A minibinder for ferrous iron transporter A from Pantoea

The starting design is a helical minibinder of 84 residues that rests its first two helices against its target, ferrous iron transporter A from Pantoea. Nothing here is measured; every structure and outcome is a prediction.

Target sequence: MLIKPGSQWRITGFRSDLSELFRRKLLSLGFVPGAVIDIVRFAPLGDPAEVRLSHSSYALRKAELAMLRLEAVDGGEQA

Starting design: SMAEEIELYFRLLPKAFSTFGASEEEVREMYEAFVNYYGPDSLPLALRIFDRRLRRVEHRVNPEARRELEEFRRLLEEGIRRAQ

This is the structural model for those sequences.
Amino acid sequence: MLIKPGSQWRITGFRSDLSELFRRKLLSLGFVPGAVIDIVRFAPLGDPAEVRLSHSSYALRKAELAMLRLEAVDGGEQA
Amino acid sequence: SMAEEIELYFRLLPKAFSTFGASEEEVREMYEAFVNYYGPDSLPLALRIFDRRLRRVEHRVNPEARRELEEFRRLLEEGIRRAQ
């Protein structure tokens, strides 16, 4: 599934191979099931990605972003 | 421009390391991807941009992230030497 800049996603869970330490860190920052994230941009290499959650900006490496189970938010913006 | 792209990369790199940290192998892999994408001729420019960006935030990053950034810098310096 291709994640594009400007897209919005809902977290549905985490992959099972995410370490417990990283899971707890994500949860402590608010990356919880049900939370909505905006993909702001990718660095030119496609890694890391700038991600907005609530009013804060984070940078997730491609491997870390891949550990989130995501579904597209019904925002209606396709253009 | 390449310089603007590298600037963005080094703006985001400290944030990425501050969130989860990175093993020495992971830092090296990121460096290798960087040099593969931009070429070794980019490395003197990359080091200058790296130092300018990091000087602005060096006291704000946690100690683990600082060590990881310094490892990336070491790899940049080594790459410049190898290209000479």

Along the binder's first helix, Glu5, Leu8, Tyr9, Leu12 and Ala16 cover the target's surface from Arg41 to Glu50, while Phe20 sits among the target's Phe22, Lys25, Leu26, Leu60 and Glu64. The binder's Gly21 backbone and second-helix Glu26 hold the target's Arg61. Each new design is made from, and compared with, the best so far, called the template.

The first design changes alanine 16 to leucine and tyrosine 37 to lysine. Ala16 touches the target's Pro48, and Tyr37, in the second helix, its Leu45. With both mutations, the binder is predicted to bind far better. Leu16 reaches the target's Pro48, Ala59 and Arg61, and Lys37 lies along its Pro44 and Leu45, although the binder's Met30 eases off Arg61. Leucine probably fills space that alanine leaves empty, and lysine can pack through its hydrocarbon stem, but their contributions cannot be separated. This design becomes the template.

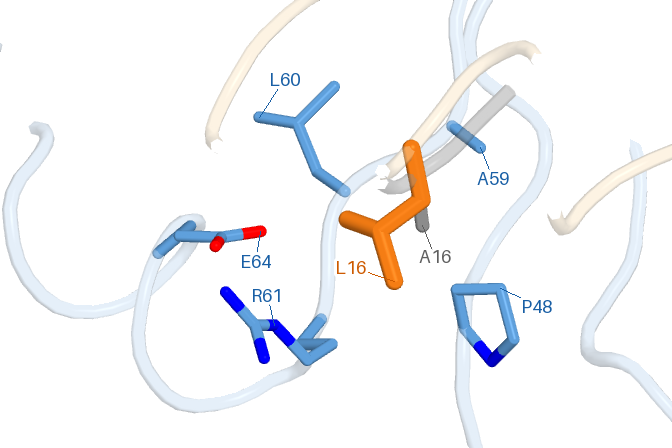
Alanine 16 to leucine, with the old side chain gray, the new one orange, and target residues including Pro48, Ala59 and Arg61 blue. Dashes in these pictures mark polar contacts in a single prediction; some don't hold up in repeat predictions, and the text doesn't count them.

Next comes lysine 15 to phenylalanine, at a first-helix position that grazes the target's Ser57 and Ala59. The mutation is predicted to be highly detrimental to binding. No reliable bound arrangement emerges. In the starting design Lys15 hydrogen-bonds to the backbone of Ser57, so this strand may need a flexible donor, which phenylalanine cannot supply.

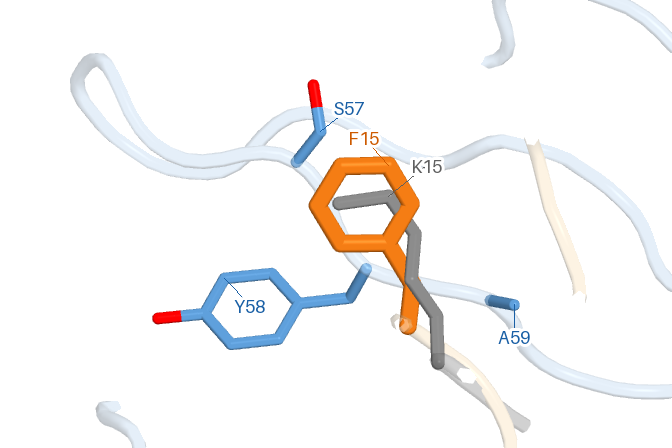
Lysine 15 to phenylalanine, beside the target's Ser57, Tyr58 and Ala59.

Another design combines tyrosine 9 to valine with lysine 15 to threonine. Tyr9 rests on the target's Leu45 and Pro48, and Lys15 lies near its Ser57. Relative to the template, the pair seems to strongly disfavor complex formation. The binder's placement becomes uncertain. Both replacements are short and beta-branched, which may cost reach and helix stability.

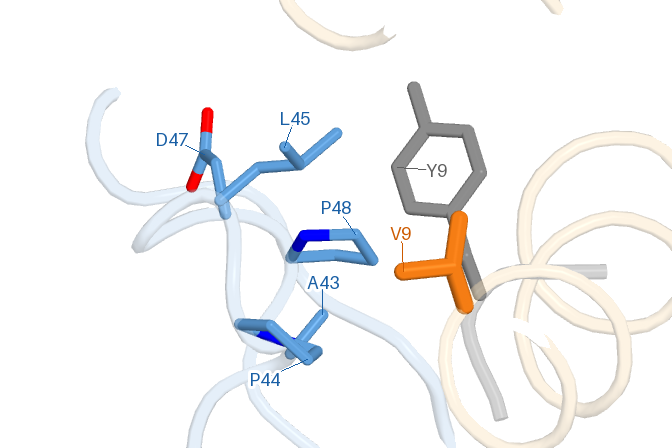
Tyrosine 9 to valine, near the target's Pro44, Leu45 and Pro48.

In the second helix, methionine 30 to arginine replaces a residue that only brushes the target's Arg61. If this mutation is made, the binder is expected to bind better. Arg30 forms a salt bridge with the target's Asp47, which apparently outweighs the like charge of Arg61 nearby. The binder's Phe20 also picks up the target's Lys25, while Tyr9 and Leu12 release its Pro48. Arg30 joins the template.

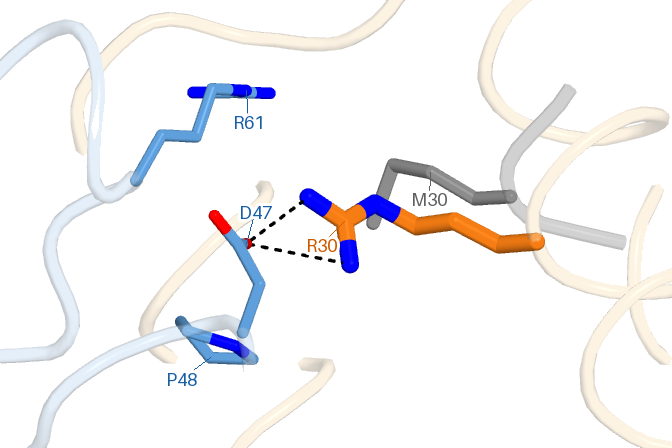
Methionine 30 to arginine, with the target's Asp47, Pro48 and Arg61.

Arginine 30 to threonine is then paired with phenylalanine 34 to tyrosine. Arg30 bridges to the target's Asp47, and Phe34, a turn further along, skims its Leu45. The combination is predicted to be very harmful to binding. It yields no dependable model of the complex. Losing the salt bridge is a plausible cause, though the added hydroxyl near Leu45 could contribute.

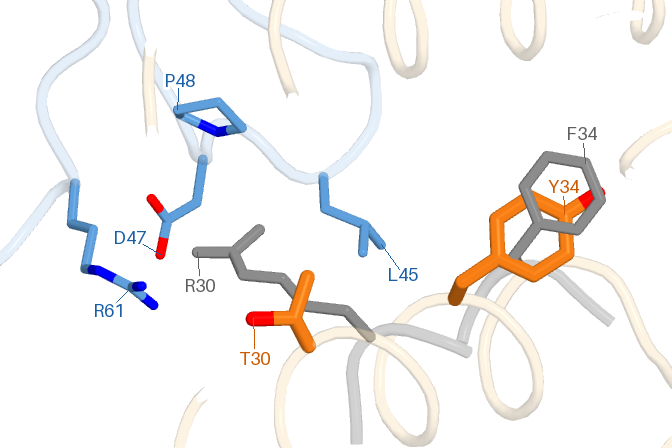
Arginine 30 to threonine and phenylalanine 34 to tyrosine, near the target's Leu45, Asp47 and Arg61.

The next design makes phenylalanine 20 to tryptophan and glutamate 26 to tyrosine. Phe20 occupies the target's patch around Phe22 and Leu26, and Glu26 pairs with its Arg61. Against the template, these mutations seem to disfavor the modelled complex heavily. Trp20 hydrogen-bonds to the backbone of the target's Ala59 but loses Phe22, while Tyr26 leans on Arg61 and hydrogen-bonds to it. The binder's Leu8, Leu12 and Lys15 gain contacts too. These additions apparently cannot replace the charge pair, the aromatic contact, or both.

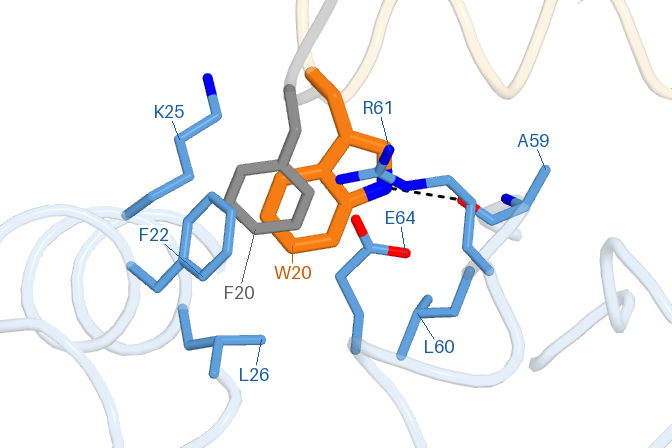
Phenylalanine 20 to tryptophan, among the target's Phe22, Lys25, Leu26, Ala59 and Leu60.

Leucine 16 to arginine comes with lysine 37 to histidine. Leu16 nestles against the target's Pro48, Ala59, Leu60 and Arg61, and Lys37 against its Pro44 and Leu45. With these mutations, the binder is predicted to bind far worse. Its position on the target is unresolved. Arginine would put a positive charge into a largely nonpolar site beside Arg61, and histidine may fit the loop poorly.

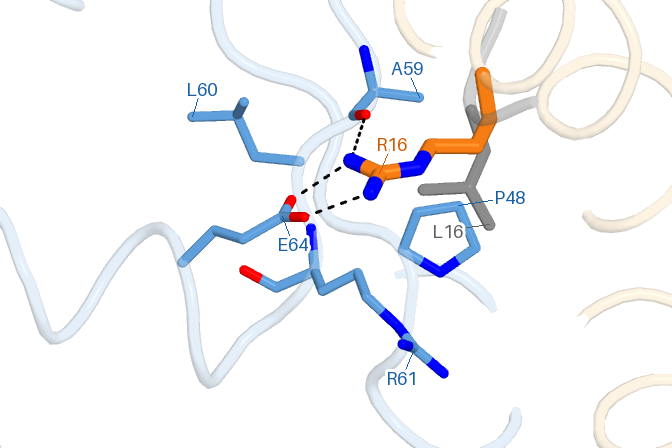
Leucine 16 to arginine, facing the target's Pro48, Ala59, Leu60 and Arg61.

Lysine 15 to phenylalanine is now made on the template carrying Arg30, where Lys15 still lies lightly against the target's Ser57 and Ala59. The predicted effect on binding is severely detrimental. Again no credible complex forms, suggesting that lysine matters more than its slight contacts imply.

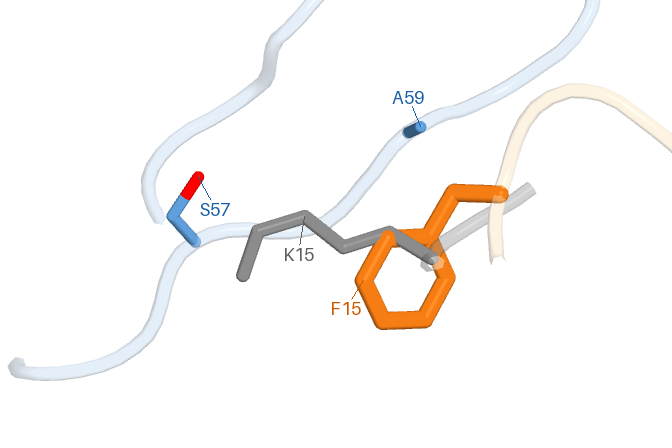
Lysine 15 to phenylalanine, laid onto the earlier design's pose beside the target's Ser57 and Ala59.

Tyrosine 31 to phenylalanine removes a hydroxyl from a second-helix residue with no lasting target contact. Relative to the template, it seems to leave complex formation about the same. Phe31 does not engage the target either, which probably explains the indifference. The template keeps Tyr31.

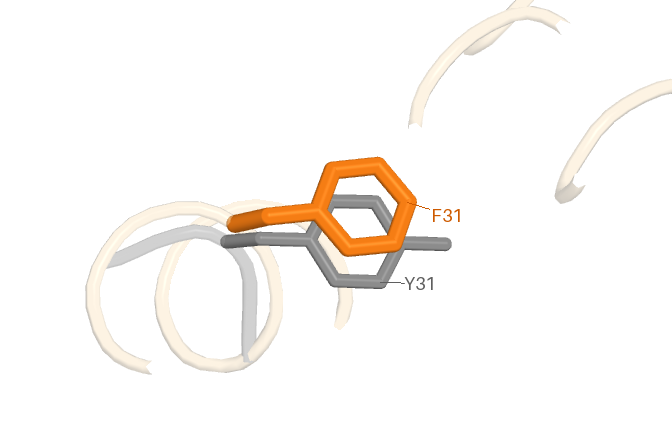
Tyrosine 31 to phenylalanine, with no target residue close enough to draw.

Lysine 37 to tyrosine restores the starting residue where lysine lies along the target's Pro44 and Leu45. If this reversal is made, the binder is expected to bind far worse. It cannot be placed with confidence. This single mutation shows that Lys37 matters in the present template, but the contacts do not explain why, since tyrosine is accommodated in the starting design.

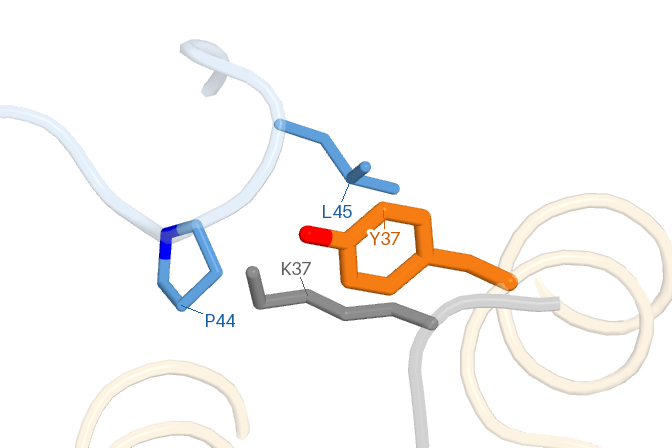
Lysine 37 to tyrosine, beside the target's Pro44 and Leu45.

Arginine 11 to lysine is combined with leucine 16 to arginine. Arg11, in the first helix, forms a salt bridge with the target's Glu50 close to its Arg41, while Leu16 sits between its Pro48 and Arg61. Together the mutations are predicted to be very damaging to binding. No trustworthy arrangement results. Lysine preserves the charge at position 11, so Arg16 is the likelier cause, although it is not tested alone.

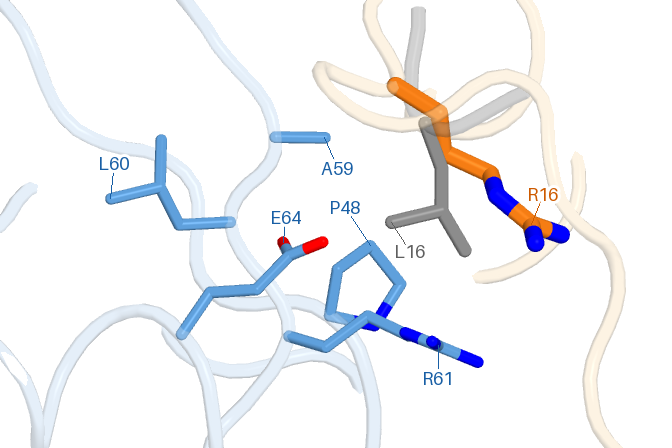
Leucine 16 to arginine, with the target's Pro48, Ala59, Arg61 and Glu64.

Arginine 30 to phenylalanine and lysine 37 to tyrosine alter residues that meet the target's loop, at Asp47 and at Pro44 and Leu45 respectively. Compared with the template, they seem to disfavor complex formation sharply. The bound geometry is undetermined. Tyr37 alone already has this effect, so the cost of removing the salt bridge cannot be read here.

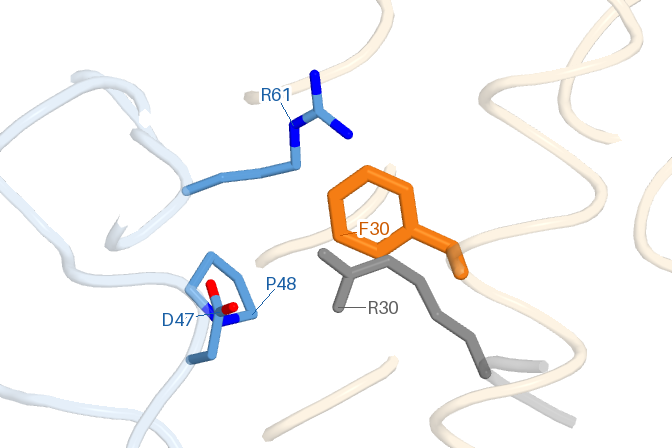
Arginine 30 to phenylalanine, near the target's Asp47, Pro48 and Arg61.

Proline 14 to methionine, in the first helix, accompanies aspartate 41 to serine, in the binder's third. Neither original residue consistently touches the target. With both mutations, the binder is predicted to bind better. The new residues also stay off the interface, while the binder's Phe20 trades the target's Glu64 for Leu29. Proline lacks the amide hydrogen a helix needs, so replacing it may steady the main binding helix, though Ser41 could also contribute. Both enter the template.

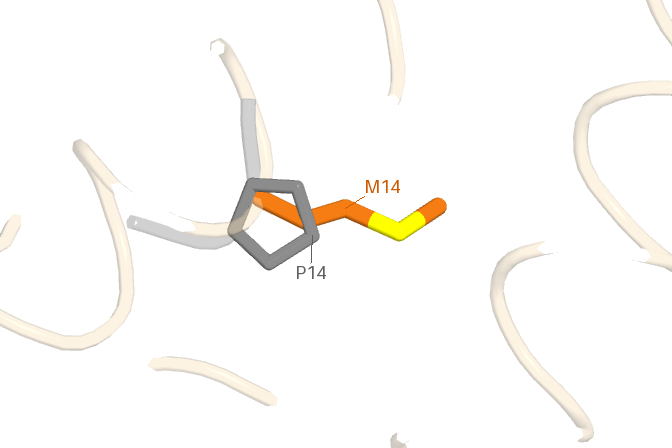
Proline 14 to methionine, with no target residue near enough to show.

Leucine 12 to glutamine is made alongside phenylalanine 34 to tyrosine. Leu12 lies on the target's Arg41, Ala43 and Glu50, and Phe34 just reaches its Leu45. The pair is predicted to be strongly detrimental to binding. The binder sits differently, with Gln12 against the target's Tyr58 and hydrogen-bonded to its Ala59 backbone, and Tyr34 without a stable partner. A polar residue in the middle of the packing face may undo the original fit, but Tyr34 is not excluded.

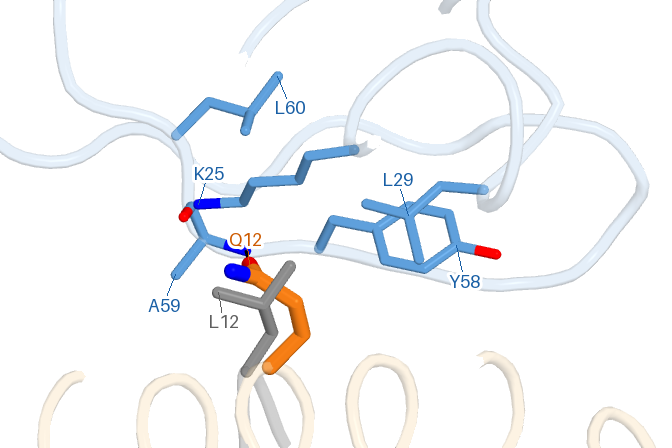
Leucine 12 to glutamine, with the old binder laid onto the new pose near the target's Tyr58, Ala59 and Leu60.

Glutamate 5 to alanine and tyrosine 9 to arginine change the start of the first helix, where both residues touch the target's Pro44 and Tyr9 also covers its Leu45. Relative to the template, they seem to disfavor complex formation greatly. No convincing placement is found, perhaps because this nonpolar loop loses its cover and meets a charge instead.

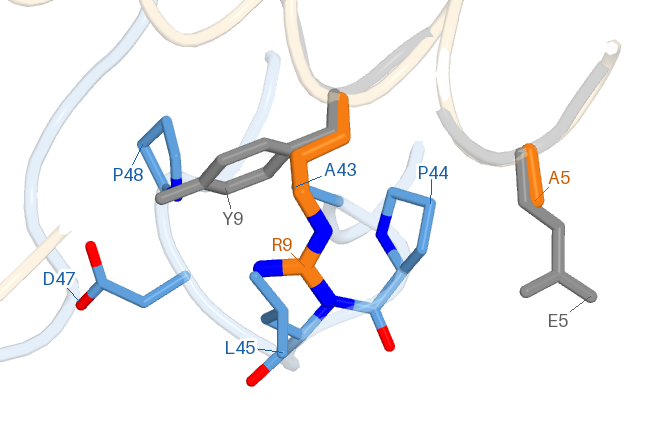
Tyrosine 9 to arginine and glutamate 5 to alanine, laid onto the earlier design's pose by the target's Pro44 and Leu45.

Leucine 8 to isoleucine reshapes a side chain resting on the target's Arg41 and Pro44. With this mutation, the binder is expected to bind about equally well. Ile8 keeps Pro44 but loses Arg41, while the binder's Leu12 gains the target's Ala59, apparently an even exchange. The template keeps Leu8.

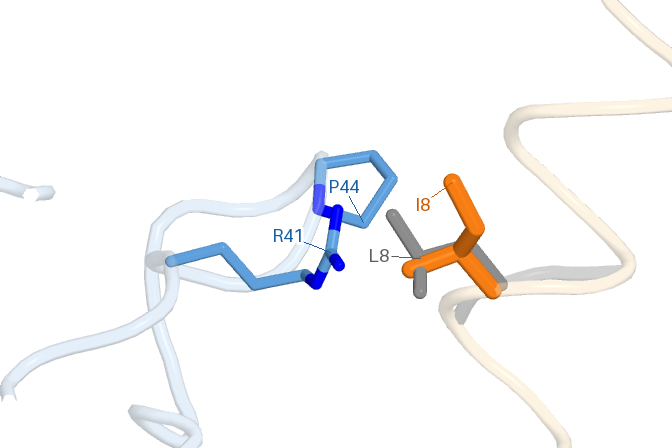
Leucine 8 to isoleucine, beside the target's Arg41 and Pro44.

The best design overall carries Met14, Leu16, Arg30, Lys37 and Ser41. It is predicted to bind far better than the starting design, with a confidently modelled interface.

Final design: SMAEEIELYFRLLMKLFSTFGASEEEVRERYEAFVNKYGPSSLPLALRIFDRRLRRVEHRVNPEARRELEEFRRLLEEGIRRAQ

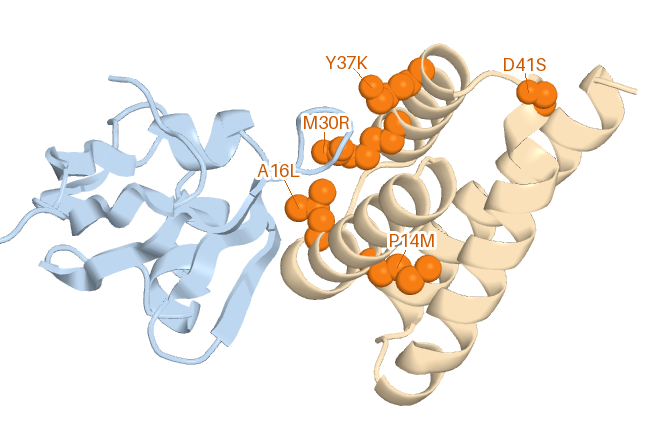
The final complex, with the target pale blue, the binder pale orange, and side chains that differ from the start as orange spheres.

For this target, the predictions favor a first helix with a hydrophobic face: leucine or isoleucine at position 8, together with Tyr9 and Leu12, over the target's Ala43 to Leu45 loop, Leu16 against its Pro48 and Ala59, and Phe20 among its Phe22, Leu26, Leu29 and Leu60. Around that face they favor long, charged side chains, with the binder's Arg11, Glu26 and Arg30 pairing with the target's Glu50, Arg61 and Asp47 respectively, Lys15 hydrogen-bonding to its Ser57, and Lys37 lying on its Leu45.

The predictions argue most directly against phenylalanine at binder position 15 and tyrosine at 37. Less certainly, because the mutations come in pairs, they discourage polar or charged residues at 9, 12 and 16, a larger ring at 20, loss of the charges at 26 and 30, and a proline within the binding helix.